The surface this binder covers has an oily patch formed by a leucine and a phenylalanine, a strand with backbone available for hydrogen bonding, and a scattering of positive side chains. It belongs to a lipoate-protein ligase A family protein from Coprothermobacter.

Target sequence: MKATVIFDTCREGSLNMALDSLLLQQLREEEQVFLRFYTWCPATVSIGLFQKWQQQQQHSPYPVVRRPTGGKAVLHLLDVSYSFVGPLSGFGNSVLETYFLVSQGLIKGLELLGIPAEFLPAPLPTKEDPSSCFVHLSGHEVGVAGKKLIGSAQARKPWGFLQHGSIMVEPIYHEMAELFSIEESEIRAHAIALRELLPDITIGVLENALREGFEDALDLHFTQAEFSSKELSQAASFSGKYAVCS

The starting minibinder, 91 residues long: MDLEDLEDLYEVLSESENSYTPKFVYKDFEVLVSLEKTPGGTWLLEVSIKLIDDPEKSLKLQFENPKSSKEEAFEEFVDNFASAGFTEDDL

Structure prediction before any mutation:
Amino acid sequence: MKATVIFDTCREGSLNMALDSLLLQQLREEEQVFLRFYTWCPATVSIGLFQKWQQQQQHSPYPVVRRPTGGKAVLHLLDVSYSFVGPLSGFGNSVLETYFLVSQGLIKGLELLGIPAEFLPAPLPTKEDPSSCFVHLSGHEVGVAGKKLIGSAQARKPWGFLQHGSIMVEPIYHEMAELFSIEESEIRAHAIALRELLPDITIGVLENALREGFEDALDLHFTQAEFSSKELSQAASFSGKYAVCS
Amino acid sequence: MDLEDLEDLYEVLSESENSYTPKFVYKDFEVLVSLEKTPGGTWLLEVSIKLIDDPEKSLKLQFENPKSSKEEAFEEFVDNFASAGFTEDDL
């Protein structure tokens, strides 16, 4: 299977969403895997495709974008995002199976850094459902000691899927508390930042460990590439669809 | 749009204490929502959206919903879906 990794730079949020969507569209032409890592400049709030924003947060100091995936609002401030794009074949027959397979790459990468990562919460004892080959898990998040470290969202189309997510690097608990109007202590009870586990970690070391984790867990070999100027122009031409007017 | 606006436009394909699978049509889209109760008491939604005239144009998503009843979780989704401005370009 052809597999490409892109260690991207920081980008404006609607362009980040357009680039993830562009990679998914490229699977229509050639079956392959993309793994992309990126950051956000400026810091940005992303919301799920069907999430109401204006009723929840009307005074955000951050630009807001709407993801092509589901899920809840995420503050992208000093985080690292990943996106994994792949064909449906070989990567699970359902959203849940695909979450499980892709999350194994994330978990393996964190284990290479010495972090005992796991799904949150722990999987249920299996009682087989005749309509499912897979255990239904509450929360498809990756964490440590019961606290979320990586939150992910997914979208599936007939030709492939996009799963992308946010790795909390810096402990931005105060900023989250202000933005979402939640007590900081409540956030700290359920989340953990990578810097709290590995004080000296760099983004490059993190991204390389995750790439290696995906290679090991999913039997992939990534060739490194960058977006061409044509791809960047193409994504920019439709990036406006992801912007949320505030 | 809320459940009252949809009462004549949706059907329940299956239902139990811990699962709920309504299906509805909205504009040119057929929307299937599979709700499963999590151990934490929230609802996990798997949503399948298809363009009626071209089923190859489809999208499947998943997300976790508030700790409401299955009916309230579905109603909240319907309201959110109607408000999102979803179009064929999202497929």
């Amino acid at each position: 299977m052809k597999a490409t990794v892109i260690f991207d730079t920081c980008r404006e949020g609607s362009l980040n969403m357009a680039l993830d969507s562009l990679l998914l569209q490229q699977l229509r032409e050639e079956e392959q895997v993309f793994l992309r890592f990126y950051t956000w400049c400026p810091a940005t709030v992303s919301i799920g495709l069907f999430q109401k924003w204006q009723q929840q947060q009307q005074h955000s100091p951050y630009p807001v974008v709407r993801r092509p995936t589901g899920g809840k609002a995420v503050l992208h401030l000093l985080d690292v995002s990943y996106s994994f794009v792949g064909p449906l074949s070989g990567f699970g027959n359902s959203v849940l199976e695909t979450y499980f397979l892709v999350s194994q790459g994330l978990i393996k990468g964190l284990e290479l850094l010495g972090i005992p990562a796991e799904f949150l919460p722990a999987p249920l004892p299996t009682k087989e459902d005749p309509s499912s080959c897979f255990v239904h898990l509450s929360g498809h998040e990756v964490g440590v000691a019961g606290k979320k470290l990586i939150g992910s969202a997914q979208a599936r189309k007939p030709w492939g899927f996009l799963q992308h997510g946010s790795i909390m690097v810096e402990p931005i608990y105060h900023e989250m508390a202000e933005l979402f109007s939640i007590e900081e202590s409540e956030i700290r009870a359920h989340a953990i930042a990578l810097r709290e586990l590995l004080p000296d970690i760099t983004i490059g070391v993190l991204e390389n460990a995750l790439r290696e984790g995906f290679e090991d867990a999913l039997d992939l070999h990534f060739t490194q590439a960058e977006f061409s100027s044509k791809e960047l122009s193409q994504a920019a031409s439709f990036s406006g669809k992801y912007a949320v007017c505030s | 749009m809320d459940l009252e606006d949809l009462e004549d436009l949706y059907e329940v394909l299956s239902e139990s204490e811990n699962s709920y699978t309504p299906k509805f049509v909205y504009k040119d889209f057929e929307v299937l929502v599979s709700l499963e109760k999590t151990p934490g008491g929230t609802w996990l939604l798997e949503v399948s959206i298809k363009l009626i005239d071209d089923p190859e144009k489809s999208l499947k998503l998943q997300f976790e919903n508030p700790k409401s009843s299955k009916e309230e979780a579905f109603e909240e989704f319907v309201d959110n879906f109607a408000s999102a401005g979803f179009t064929e370009d999202d497929l």

The binder's fifth strand meets the target through a backbone hydrogen bond between its Lys60 and target Arg156. Next door, binder Leu61 rests on target Leu49 and Phe50, and several residues of the binder's second helix gather around that same phenylalanine.

All structures and binding effects here come from computation, not measurement. Each mutant is built on, and compared with, the best design so far, called the parent sequence.

The first mutant carries E56S and P66D, and its affinity is estimated to be higher than the parent's. Binder position 56 only grazes target Pro158 before and after, and position 66 has no lasting contact either way. Elsewhere, binder Phe63 settles against target Phe50 and Gly70, so the two loop swaps may act indirectly on the strand between them. Both are carried forward.

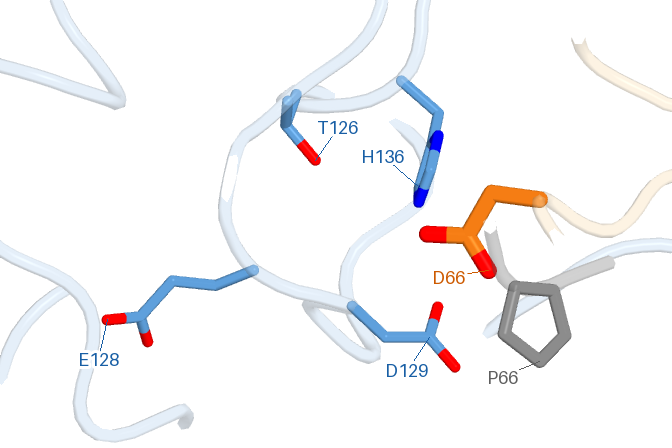
P66D with target Thr126, Glu128, Asp129 and His136, showing the old side chain in gray, the new one in orange and target residues in blue. Only one of the repeated predictions is pictured each time, with dashes for its possible hydrogen bonds; some don't hold up in repeat predictions, and the text doesn't count them.

Following E64K and D90E, predicted affinity decreases. Binder Lys64 forms a salt bridge with target Glu141, while Glu90 leans on target Leu49 and makes a backbone hydrogen bond to Lys157. Binder Lys60 loses touch with target Val95, but contacts are mostly gained and do not readily explain the drop. The parent sequence stays.

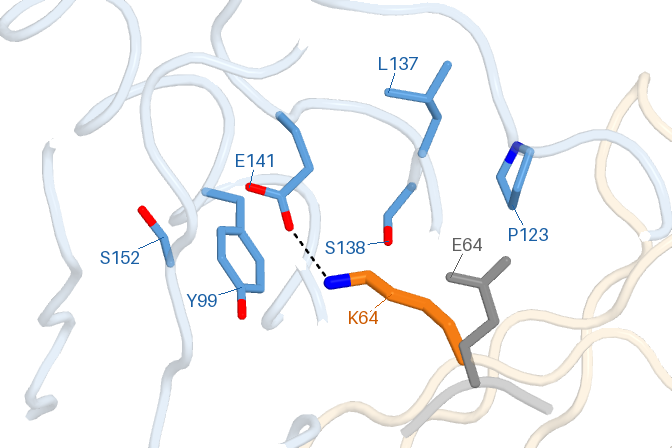
E64K among target residues including Tyr99, Ser138 and Glu141.

The K70P, D79S and S83D mutant looks like neither a better nor a worse binder than the parent in the predictions. The salt bridge to target Lys52 passes from binder position 79 to position 83, a helical turn along, which may amount to an even trade. Binder position 70 stays off the interface. None of the swaps is kept.

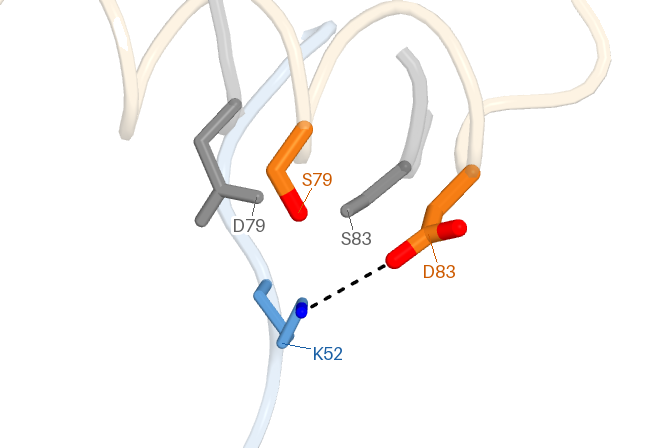
D79S and S83D beside target Lys52.

For S58V, K60R and F81I, computed binding is far weaker, and the mutant is dropped. Binder Arg60 keeps the backbone bond to target Arg156, but leaves Val95 and brings its positive charge close to that arginine's. Repulsion is a plausible cause. Binder Val58 and Ile81 touch the same partners as their predecessors, though either could share the blame.

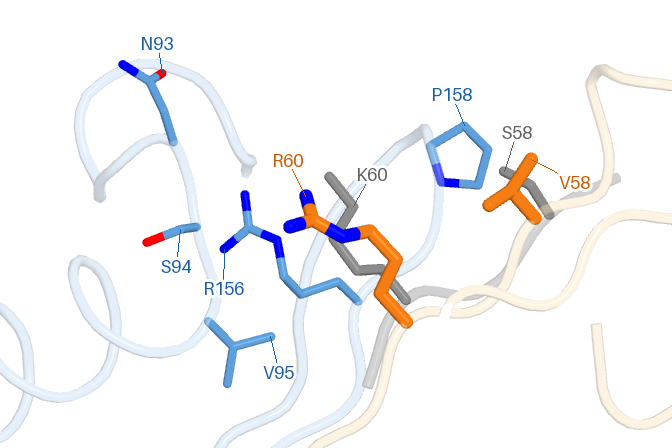
K60R and S58V with target Val95, Arg156 and Pro158.

With L13K, K60Q and S83D, affinity is estimated to be close to that of the parent, which stays in place. Binder Lys13 makes no stable contact, and Asp83 pairs with target Lys52. Like arginine, glutamine at binder position 60 keeps the backbone bond and gives up target Val95, but it is uncharged. That suggests losing Val95 alone did not sink the previous mutant.

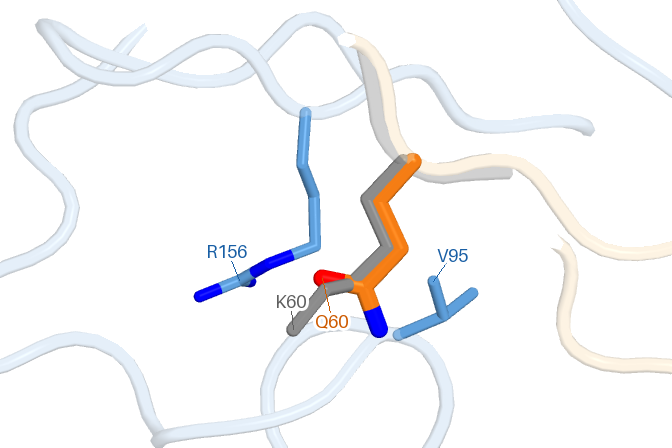
K60Q with target Val95 and Arg156.

Following just K60Q and S83D, predicted affinity is maintained. Binder Gln60 again holds target Arg156, and Asp83 again bridges to target Lys52. L13K therefore appears to have made little difference, and the remaining pair offers no net gain. The parent is unchanged.

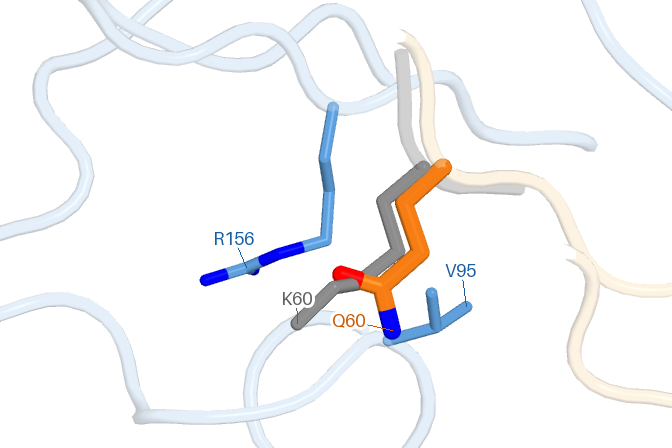
Target Val95 and Arg156 around the K60Q swap.

The D66L, F77M and F81I mutant is modelled to bind about as well as the parent and is not kept. Binder Leu66 finds target Pro125, while Met77 draws back from target Phe50, so a gain and a loss may cancel. Binder Ile81 still lies against Phe50. Its tolerance here points toward K60R or S58V as the source of the earlier steep drop.

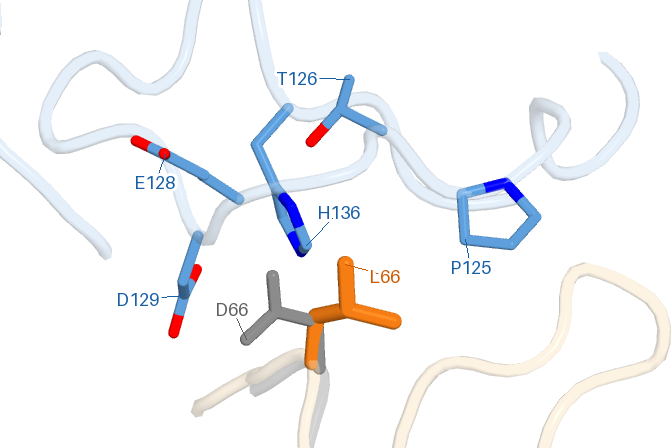
D66L with target Pro125, Thr126 and His136.

For E46R and F86H, the computation gives much weaker binding. Binder position 46 reverses its charge and shifts from target Val95 to Leu96. Binder His86 still covers target Leu49 and Phe50, even adding a hydrogen bond to the Leu49 backbone. A more polar ring may suit this oily patch poorly, or extra positive charge may be unwelcome on a basic surface. The two effects cannot be separated, and both swaps are discarded.

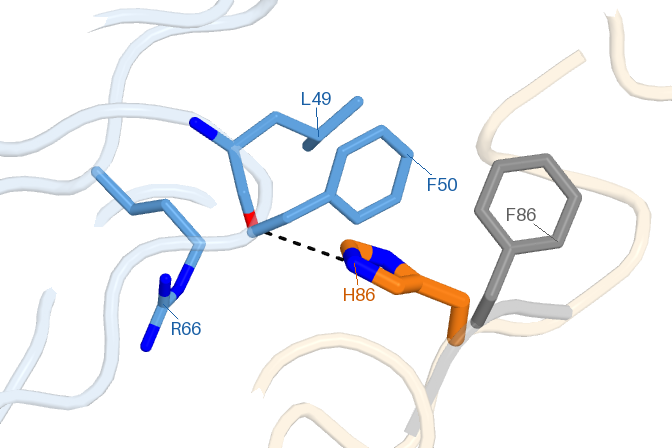
F86H with target Leu49, Phe50 and Arg66.

The D79E and A82V mutant's estimated affinity is near the parent's. The longer glutamate at binder position 79 only brushes target Lys52, losing the salt bridge, and position 82 makes no consistent contact with either side chain. That bridge seems to contribute little. The parent sequence stands.

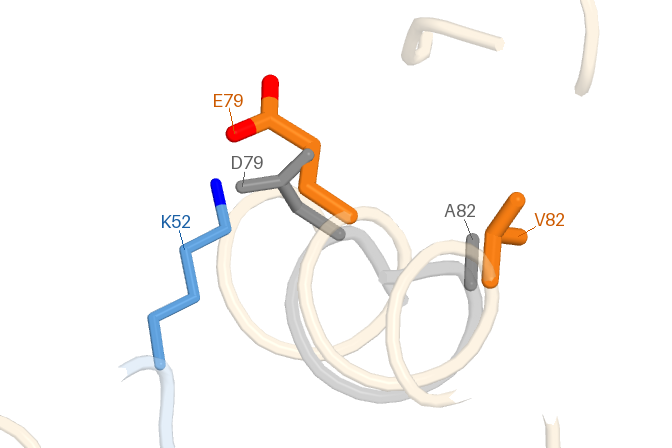
D79E and A82V with target Lys52.

After G40W, E64W and D79I, expected affinity falls. Binder Trp40 reaches target Ala122, and Trp64 spreads across target Ser138, Gly139 and His140, while Ile79 lets go of target Lys52. Since losing that salt bridge was tolerated before, the cost may lie in placing bulky, oily groups at these positions, though the contacts do not settle it. These swaps are left behind.

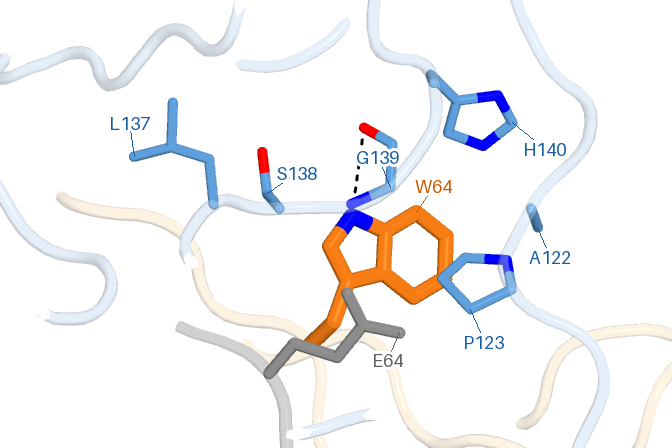
E64W with target residues including Ser138, Gly139 and His140.

The E46T, A84L and L91E mutant looks like a far worse binder in the predictions and is set aside. It cannot be placed on the target with confidence, so its contacts are unknown. In the parent, binder Glu46 touches target Val95, Leu91 skims target Lys157, and little Ala84 sits against target Phe50. A leucine might overcrowd that last spot, but this is only a guess.

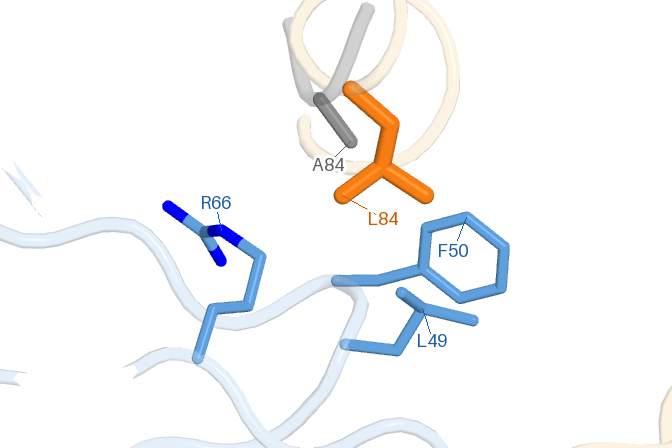
A84L, laid onto the parent's pose, with target Leu49, Phe50 and Arg66.

G40N with K60Y gives weaker computed binding, so the parent remains. Binder Asn40 picks up target Pro123, and Tyr60 preserves the lysine's contacts with target Val95 and Arg156, including the backbone bond. Nothing in these contacts accounts for the loss.

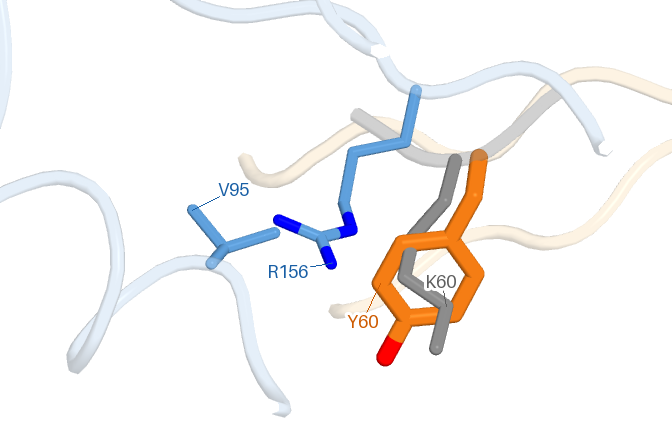
K60Y with target Val95 and Arg156.

With T38F, L61W and Q62E, affinity is estimated to be far below the parent's. Binder Phe38 gains target His140, while Glu62 keeps target Val95 but loses Leu96. Binder Trp61 meets the same target residues as the leucine did: Leu49, Phe50, Thr69 and Ala155. Its large ring may fit badly there, and a new charge beside target Val95 could also be costly. All three swaps are dropped.

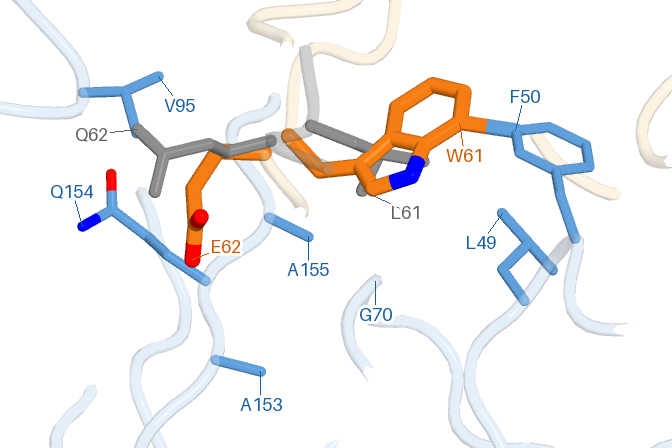
L61W and Q62E with target residues including Leu49, Phe50, Val95 and Ala155.

Following P39L, K60Q and F63D, predicted affinity increases. Binder Leu39 nestles against target Leu124 and His136, where proline had no lasting contact. Binder Asp63 trades the phenylalanine's contacts with target Phe50 and Gly70 for a hydrogen bond to the Gly71 backbone, which glycine leaves accessible. Nearby, binder Leu61 shifts from target Thr69 and Ala155 to Gly70, and binder Leu59 takes over Ala155.

Binder Gln60 retains the backbone bond to target Arg156. Because K60Q brought no gain in earlier combinations, P39L and F63D are the likelier contributors, although neither is tested alone. This mutant becomes the parent sequence.

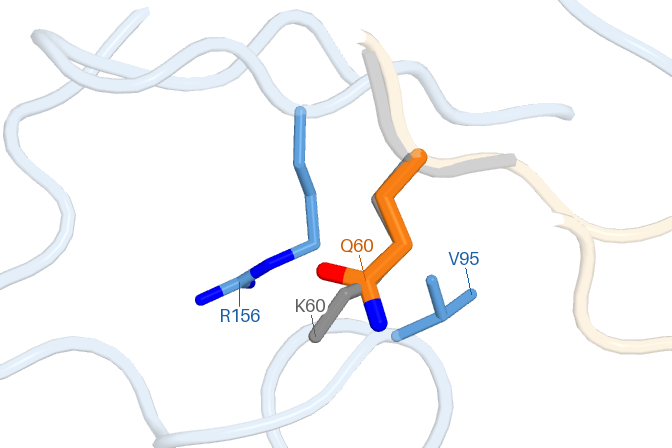
K60Q alongside target Val95 and Arg156.

For E46F, Q62M and S83D, computed binding is essentially unaltered. Binder Phe46 rests on target Leu96, where glutamate only grazed Val95, and Met62 keeps target Tyr99 while exchanging Val95 for His140. Binder Asp83 touches target Lys52, this time without a salt bridge. The contacts seem reshuffled to no advantage, and the swaps are not kept.

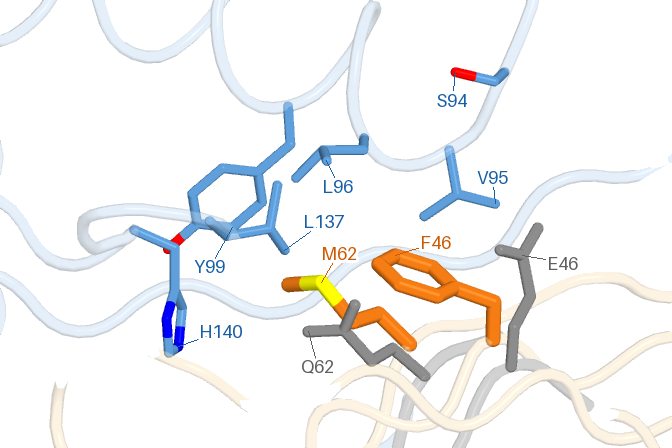
Q62M and E46F with target Val95, Leu96, Tyr99 and His140.

The best design overall carries P39L, E56S, K60Q, F63D and P66D. It is predicted to bind far better than the starting design, with a confidently modelled interface.

Final sequence: MDLEDLEDLYEVLSESENSYTPKFVYKDFEVLVSLEKTLGGTWLLEVSIKLIDDPSKSLQLQDENDKSSKEEAFEEFVDNFASAGFTEDDL

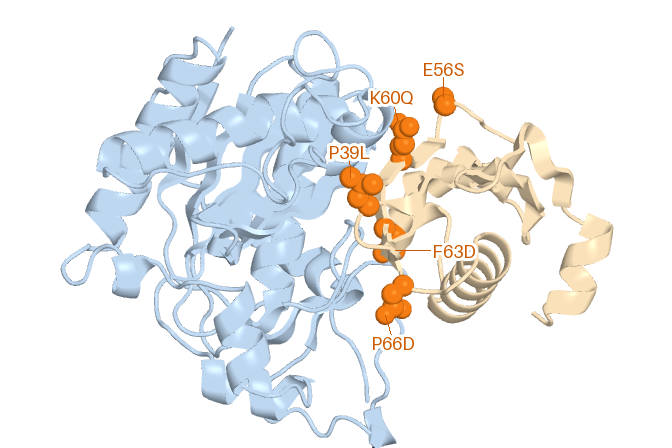
The whole final complex, with the target in pale blue, the binder in pale orange and side chains that differ from the start as orange spheres.

What does this target want from a binder? The predictions favor a largely hydrophobic cradle for target Phe50, built from binder Ile49, Leu61, Phe77, Asn80, Phe81, Ala84 and Phe86. Beside it, they favor a strand whose backbone bonds to target Arg156, with glutamine or lysine at binder position 60. The best combination adds an oily side chain at binder position 39, facing target Leu124 and His136, and a small hydrogen-bond acceptor at 63, facing target Gly71. Serine at binder position 56 and aspartate at 66 are favored as a pair despite little direct contact, whereas salt bridges to target Lys52 appear optional.

The swaps to avoid are suspects only, since each came in company: arginine at binder positions 46 or 60, extra bulk at 61 or 84, and a polar ring at 86. More contacts alone do not ensure tighter predicted binding, and the predictions favor keeping the cradle around target Phe50 oily and uncrowded.